Designing an antibody against a Conexibacter deaminase

The target is 2-iminobutanoate/2-iminopropanoate deaminase from Conexibacter, and the binder is an antibody Fv, a pair of heavy-chain and light-chain variable domains.

Target sequence: MKRQVRTDKTPAPSGSYSQAIVSGGVVYTAGQGPFRPGSDEPVGEDVAAQTRQTLENLAAVLEAAGSSMEAVVKTTVFLHDLGEFAEFDAVYAEYFPDPKPARSTIGCDLGFFKVEIEAVAAVTS

Starting antibody: VH: EVQLAESGGGLVQPGGSLRLSCAASGFILGLHLMHWVRQVTGNGLEWVSTIAPRGLTAYSDSVKGRFTVSRENAKNALFLQINGLRAGDTAVYYCARGDKKLHYAIDLWGRGTLVTVSS VL: DIQMTQSPSSLSASLGDRVTITCRASQTIKNYLNWYQQKPGKAPKLLIYGASKLQIGVPSRFSGSGSGTDFTLTISSLQPEDFATYYCQQSFRRPRYTFGQGTRLEIK

Structure prediction before any mutation:
């Protein structure tokens, strides 16, 4: 059985999906972007600022799901420009304690923002 | 032939509403950043709204809350619902395509459809 | 929003003249500066993208230069079909594009 996660602390879904789903003690988040709730403008102009906001949103969704950044086992990272990997990674490293989650990072066209991150995490509460 | 064609403009009273349509041919509209851009007669161009391939939308501050951009992929069409119209919304409205390969420049414009808000 | 200021607002020139139009952004936009030509009753047409790259089908007498905040459009030898209004536009802060106010180029 699956449970929908809803929170006002991150942007509402812009399509036919949930912010996160909990099933079998595992959290599966939608991709988080660098937006505040109710805003259509990415926070910050560079990938570092956008990564910070994206990871803050990820943390908020995980908290609403009964989880945390420490319980994340897998991330998938979408970068608009792979040439910005090092700048992205420096900020990303600040948000995950050791041992870091497994990660895939790929380049793809994100339209008008620079980074999107989804996570799989264990429920802890 | 690759083109965009707008329709749905007209004369409307303040506070009124219109629904603008844009038909695309020769390409898949849903794979691009698509924009509405307007031009007041004798004045410059103003970005109004954008919809991205995955459905994310954005609006200029002057229209946020009153205008809604949408897309129907089955019809290969873009729409703009324009509500609460004011005199300052009088303009020619262009449907426009952005291209990532061209630094997101607008490489395709429709002919425009005129919206006139009477006083 | 990023303000785009064009100079001059209008100019008169003769056939064969070299014409330069400038555009200034209120903050750096790197090379995300595009130029459009618009004739009366017509939609704008893309001329230059990425500050200096010529769109397919645009004559080589058009060129663009600049980076950061200051940009120019140059027409090396003015032709009859070049009399139009020209707009610069930044695509740096997507999708919140802004346009210069336009430069009307008229026959002298």
């Amino acid at each position: 059985m699956k449970r929908q996660v809803r929170t006002d602390k991150t942007p509402a879904p812009s399509g036919s999906y949930s912010q996160a789903i909990v099933s079998g003690g595992v959290v599966y988040t939608a991709g988080q972007g660098p937006f505040r709730p109710g805003s259509d403008e990415p926070v910050g102009e560079d990938v570092a600022a956008q990564t910070r906001q994206t990871l803050e949103n990820l943390a908020a969704v995980l908290e609403a799901a009964g989880s945390s950044m420490e319980a994340v086992v897998k991330t998938t990272v979408f970068l608009h420009d792979l040439g910005e990997f090092a700048e992205f990674d420096a900020v990303y490293a600040e948000y995950f304690p050791d041992p870091k989650p497994a990660r895939s990072t790929i380049g793809c066209d994100l339209g008008f923002f620079k980074v999107e991150i989804e996570a799989v995490a264990a429920v802890t509460s | 032939e690759v083109q965009l064609a707008e329709s749905g403009g007209g004369l409307v009273q303040p506070g009124g509403s219109l629904r603008l349509s844009c038909a695309a041919s020769g390409f898949i509209l849903g794979l691009h950043l698509m924009h509405w851009v307007r031009q007041v007669t004798g004045n410059g161009l103003e970005w109004v709204s954008t919809i991205a391939p995955r459905g994310l939308t954005a609006y200029s501050d002057s229209v946020k809350g009153r205008f809604t951009v949408s897309r129907e992929n089955a019809k290969n069409a873009l729409f703009l619902q324009i509500n609460g119209l004011r005199a300052g919304d009088t303009a020619v409205y262009y449907c426009a395509r952005g291209d990532k390969k061209l630094h997101y420049a607008i490489d395709l414009w429709g002919r425009g459809t005129l919206v006139t808000v009477s006083s | 929003d990023i303000q785009m200021t064009q100079s001059p607002s209008s100019l008169s020139a003769s056939l064969g003249d070299r014409v330069t139009i400038t555009c200034r952004a209120s903050q750096t936009i790197k090379n995300y500066l595009n130029w459009y030509q618009q004739k009366p009753g017509k939609a704008p047409k893309l001329l230059i993208y990425g500050a200096s790259k010529l769109q397919i089908g645009v004559p080589s007498r058009f060129s663009g230069s600049g980076s950061g905040t200051d940009f120019t459009l140059t027409i090396s030898s003015l032709q009859p079909e070049d009399f139009a209004t020209y707009y610069c536009q930044q695509s740096f802060r997507r999708p919140r594009y802004t346009f210069g106010q336009g430069t009307r180029l008229e026959i002298k």

Residues are numbered sequentially along each chain. The site on the target is mostly loops, where the aromatic side chains of F35, H80, F112 and F113 lie among acidic residues such as D40, E41, E45, D109 and E116. Every structure and outcome here is a computed prediction, and none comes from an experiment. Each candidate is compared with the parent sequence, the best design up to that point.

Heavy-chain K100, in CDR-H3, rests against target D109. What happens when K100N puts a short, neutral amide there? Predicted binding is essentially unchanged, and the parent sequence stays. The asparagine still touches D109 and forms a hydrogen bond with it, which may offset the lost charge.

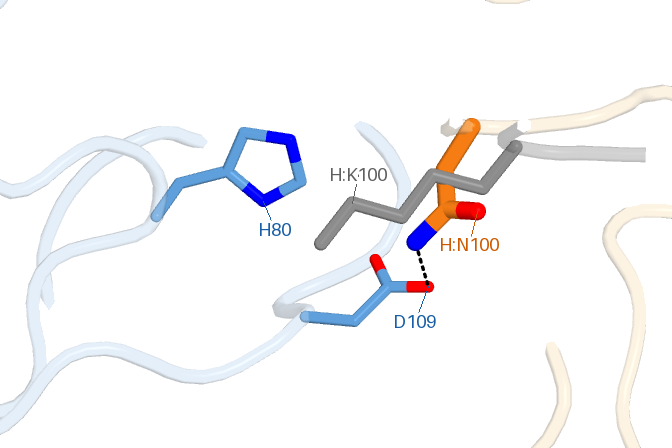
Heavy-chain K100N near target H80 and D109, with the old side chain in gray, the new one in orange and target residues in blue. Here and below, any dashes link polar atoms that lie close in one sampled model; the text goes by what most predictions agree on, which may be fewer bonds.

Heavy-chain R54, in CDR-H2, forms a salt bridge with target E116. How does R54M, long but uncharged, compare? It ranks worse and is dropped. No reliable pose emerges for this candidate, so the explanation rests on chemistry alone: methionine cannot pair with a carboxylate as arginine does.

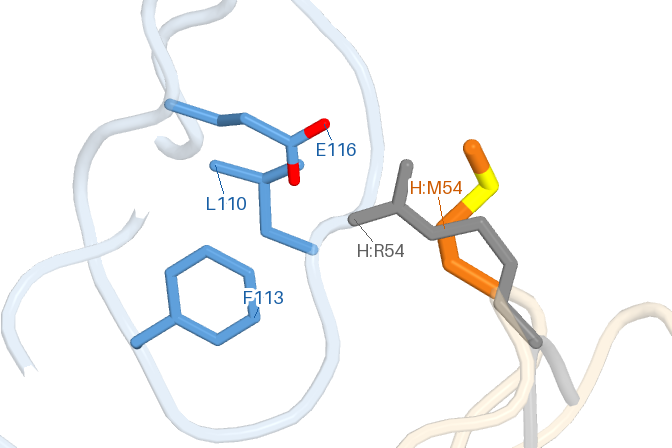
Heavy-chain R54M with target L110, F113 and E116.

Heavy-chain G55, in CDR-H2, has no consistent contact with the target, while heavy-chain Y104, in CDR-H3, lies against target H80 and hydrogen-bonds to both H80 and D109. What does G55E/Y104D do? Predicted binding is improved, and this becomes the parent sequence. E55 only grazes target D40, and D104 keeps the contacts with H80 but not the bond to D109. Elsewhere on the heavy chain, L33 meets target F112, L56 and the T57 backbone engage target D40, and K64 loses its salt bridge to D40. A resettled CDR-H2 may contribute, but neither change can be credited alone.

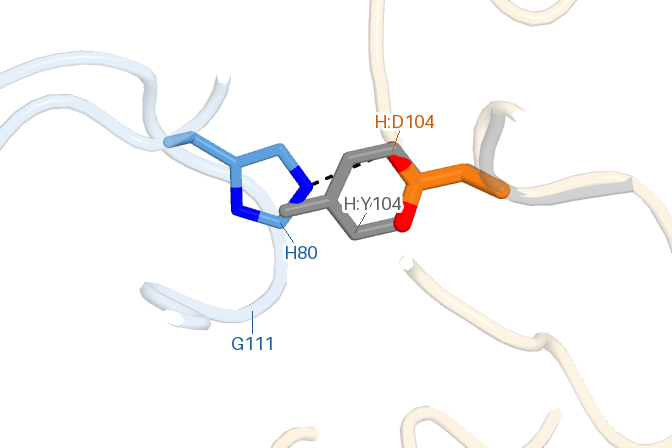
Heavy-chain Y104D near target H80 and G111, with the old binder overlaid on the new pose.

Heavy-chain L56, in CDR-H2, now touches target F35, D40, F112 and F113. What follows from shortening it with L56V? The candidate ranks far worse, so leucine stays. Valine reaches only F112, and the backbone hydrogen bond from heavy-chain T57 to target D40 disappears. A side chain that branches close to the backbone probably fits this surface less well.

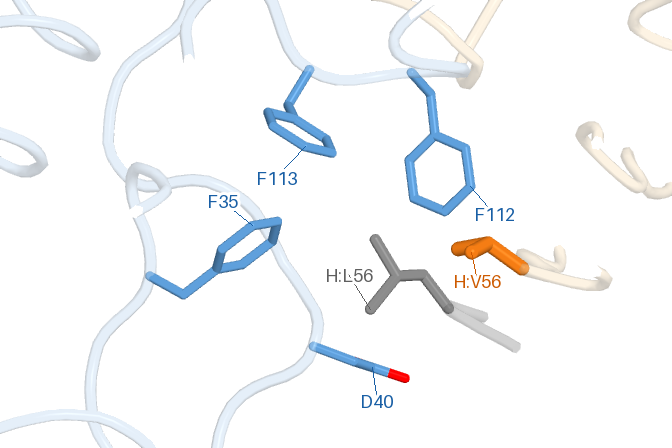
Heavy-chain L56V among target F35, D40, F112 and F113.

In the current parent sequence, heavy-chain K100 touches target H80 and D109 and hydrogen-bonds to the H80 backbone. How does an aromatic ring fare there, with K100Y? The change is expected to enhance affinity and is carried forward. Tyrosine keeps those contacts, and it also lies against target C108 and hydrogen-bonds to its backbone. This broader fit likely explains the gain, even though heavy-chain D104 now sits near the similarly charged target D109.

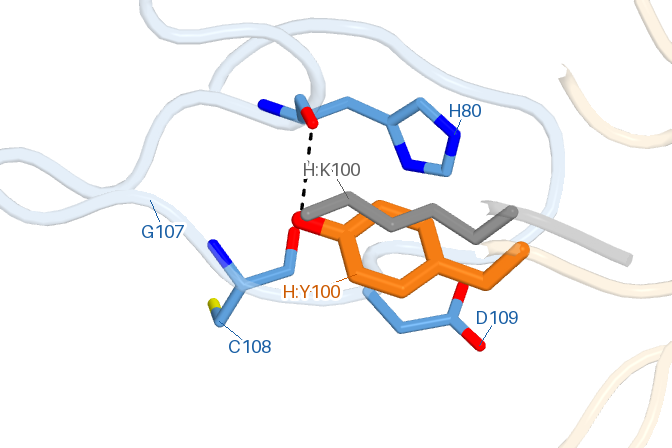
Heavy-chain K100Y with target H80, G107, C108 and D109.

Heavy-chain D104 thus has a hydrogen bond to target H80 and an acidic neighbor in target D109. What if D104G removes the side chain? Predicted binding is sharply reduced, and aspartate is retained. Glycine makes no lasting contact, and heavy-chain L56 loses touch with target F35. The bond to H80 seems to outweigh any repulsion, though glycine may also loosen the loop.

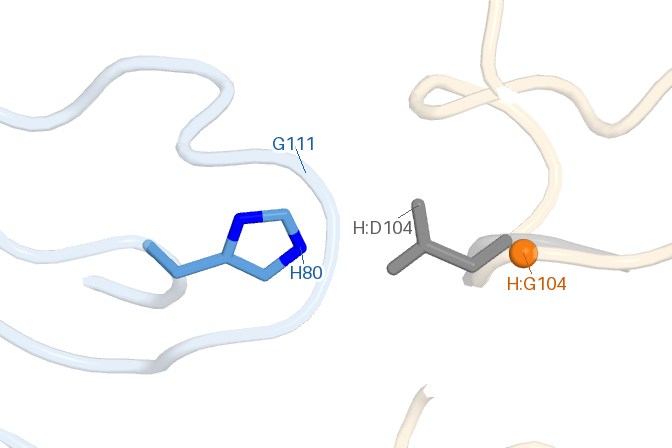
Heavy-chain D104G near target H80 and G111.

Heavy-chain T57, in CDR-H2, hydrogen-bonds through its backbone to target D40. Does the bulkier T57Y make a difference? It ranks about the same and is not adopted. Tyrosine merely brushes target D40 and F112, and the backbone bond is gone. Heavy-chain L56 also loses target F35 and D40, and heavy-chain A58 loses target E41, so these contacts appear to be dispensable or compensated for.

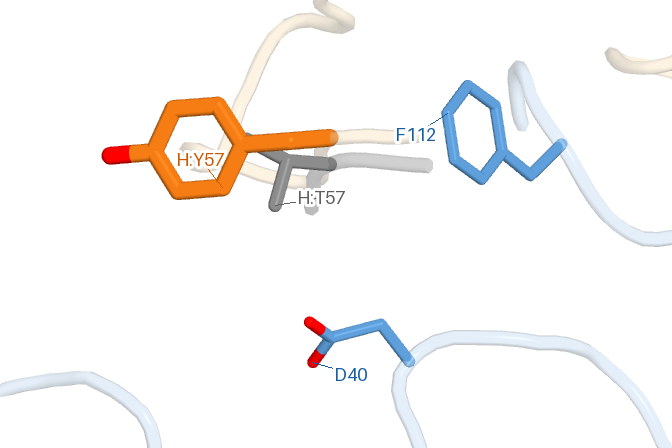
Heavy-chain T57Y beside target D40 and F112.

Heavy-chain Y100 lies against target H80, C108 and D109, with hydrogen bonds to the backbones of H80 and C108. What does a flexible amide do in its place, with Y100Q? Predicted binding is reduced, and tyrosine stays. Glutamine keeps the contacts with H80 and D109 but loses C108, a plausible cause. Contacts between CDR-H2 and target F35 and E41 also lapse.

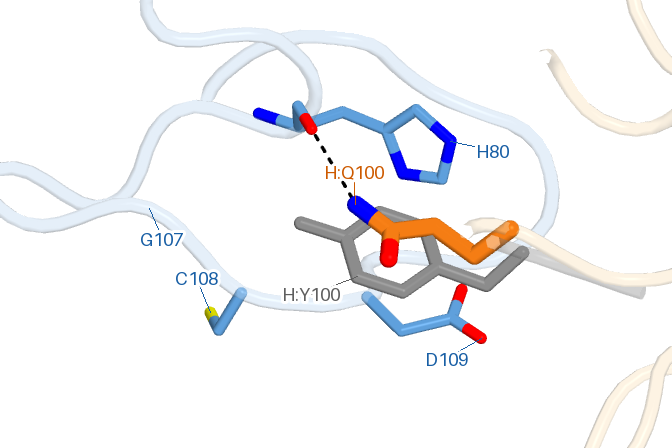
Heavy-chain Y100Q with target H80, G107, C108 and D109.

And if heavy-chain Y100N offers the same patch a shorter amide? This candidate ranks far worse and is set aside. Asparagine touches only target D109, apparently too short to reach the backbone groups that tyrosine uses. It matched lysine earlier, but the comparison is now with tyrosine, in a different parent sequence.

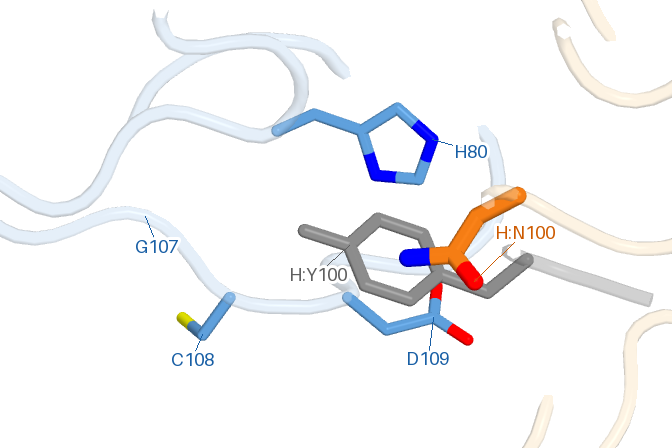
Heavy-chain Y100N with target H80, G107, C108 and D109.

Arginine is long and positive, and the patch under heavy-chain Y100 includes the acidic target D109. How does Y100R fare? It is expected to reduce affinity greatly, and the parent sequence stands. Arginine touches target H80, C108 and D109 and bonds to the H80 backbone, but not to that of C108. Meanwhile heavy-chain L56 loses target F35, D40 and F113. Reach alone seems insufficient: of the residues tried here, only tyrosine supplies a rigid ring and the hydrogen bond to C108.

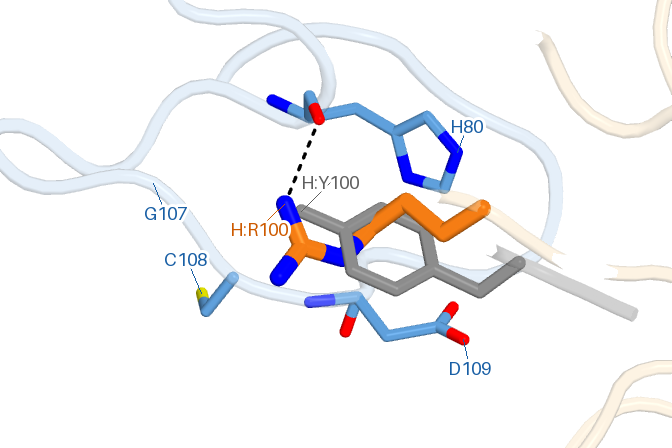
Heavy-chain Y100R with target H80, G107, C108 and D109.

Next door in CDR-H3, heavy-chain D99 makes no consistent contact with the target. What comes of D99Q? The candidate ranks better and becomes the parent sequence. Glutamine makes no lasting contact either, and heavy-chain L56 loses target F113, so the contacts do not explain the gain. Removing a negative charge near an acidic site might help, as might a shift in the loop's shape.

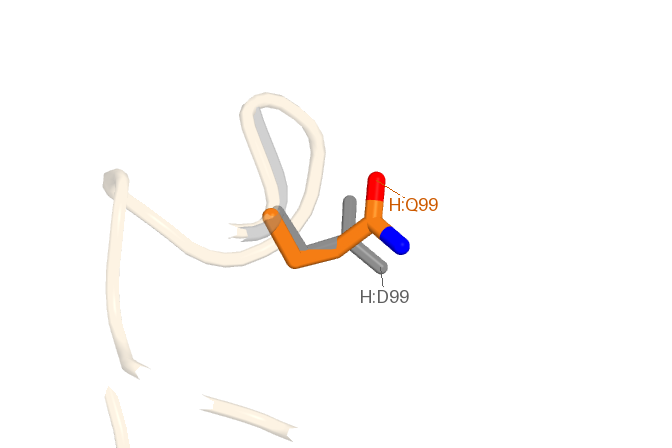
Heavy-chain D99Q, with no target residue near enough to be drawn.

Light-chain Y32, in CDR-L1, rests on target D81 and hydrogen-bonds to it. What is the effect of Y32E? Predicted binding is about unchanged, and tyrosine is kept. Glutamate gives up those contacts and puts its negative charge near D81, while heavy-chain L56 regains target F113. This part of the interface may simply contribute little.

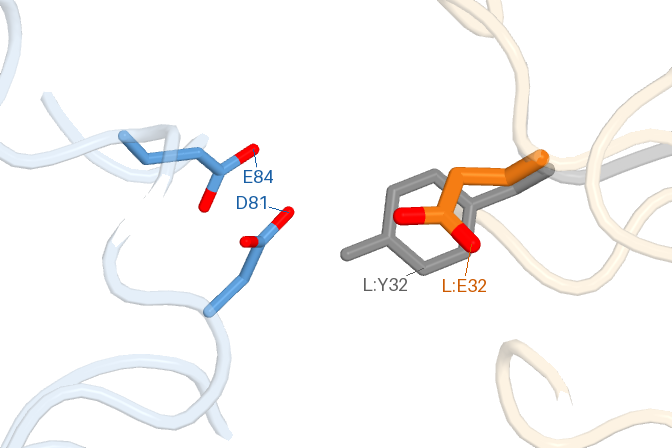
Light-chain Y32E near target D81 and E84.

Heavy-chain L33, in CDR-H1, sits against target G111 and F112. Does moving its branch point with L33I matter? The ranking is much the same, so the parent sequence remains. Isoleucine covers the same residues, which suggests that either shape serves. Heavy-chain L56 loses target F35 and D40, and heavy-chain T57 loses its bond to D40, without evident cost.

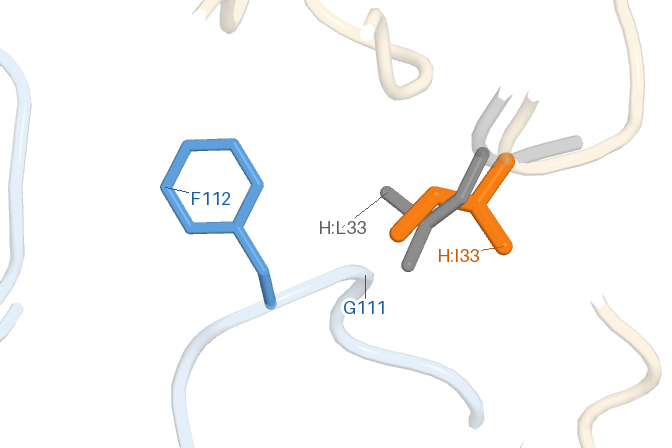
Heavy-chain L33I against target G111 and F112.

Heavy-chain L56 touches target F35, D40 and F112 in this parent sequence. What about the small, polar side chain of L56T? Predicted binding is reduced, and the change is dropped. Like valine, threonine reaches only F112, while heavy-chain T57 and A58 lose target D40 and E41, respectively. Both replacements point to a preference for leucine's length and shape. Similar contacts vanish harmlessly in other candidates, however, so their loss is at best a partial explanation.

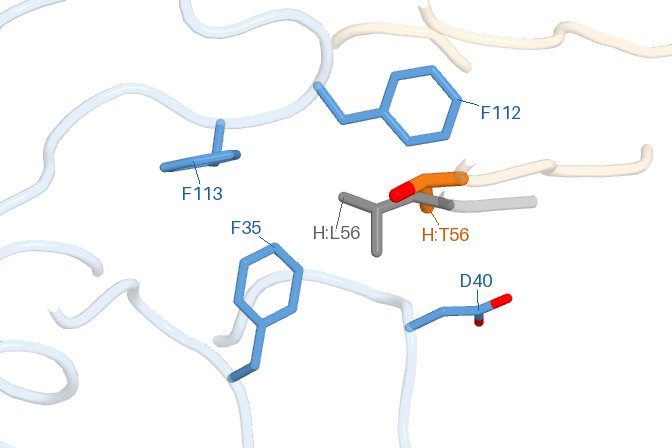
Heavy-chain L56T among target F35, D40, F112 and F113.

The best design overall carries heavy-chain G55E/D99Q/K100Y/Y104D. It ranks far better than the starting antibody, and its interface is predicted with confidence.

Final antibody: VH: EVQLAESGGGLVQPGGSLRLSCAASGFILGLHLMHWVRQVTGNGLEWVSTIAPRELTAYSDSVKGRFTVSRENAKNALFLQINGLRAGDTAVYYCARGQYKLHDAIDLWGRGTLVTVSS VL: DIQMTQSPSSLSASLGDRVTITCRASQTIKNYLNWYQQKPGKAPKLLIYGASKLQIGVPSRFSGSGSGTDFTLTISSLQPEDFATYYCQQSFRRPRYTFGQGTRLEIK

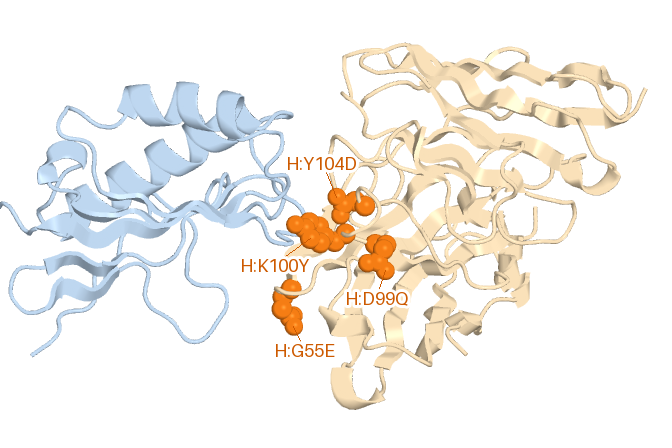
The whole final complex, with the target in pale blue, the binder in pale orange and the side chains of heavy-chain G55E/D99Q/K100Y/Y104D as orange spheres.

What, then, does this target want from a binder? In CDR-H3, the predictions favor tyrosine at heavy-chain 100, where it reaches the backbones of target H80 and C108, and a side chain at heavy-chain 104 that can hydrogen-bond to H80. They prefer glutamine to aspartate at heavy-chain 99, and support heavy-chain E55 only in combination with D104. Around target F112 they favor hydrophobic cover, with leucine at heavy-chain 56 and leucine or isoleucine at heavy-chain 33.

Positive side chains meet the site's acids in the model: heavy-chain R54 pairs with target E116, light-chain K30 with target E84 and E87, and light-chain R93 and R96 with target E45 and E41, although only R54 is probed by a change. On the heavy chain, the predictions argue against methionine at 54, short branched residues at 56, amides or arginine in place of the tyrosine at 100, and glycine at 104.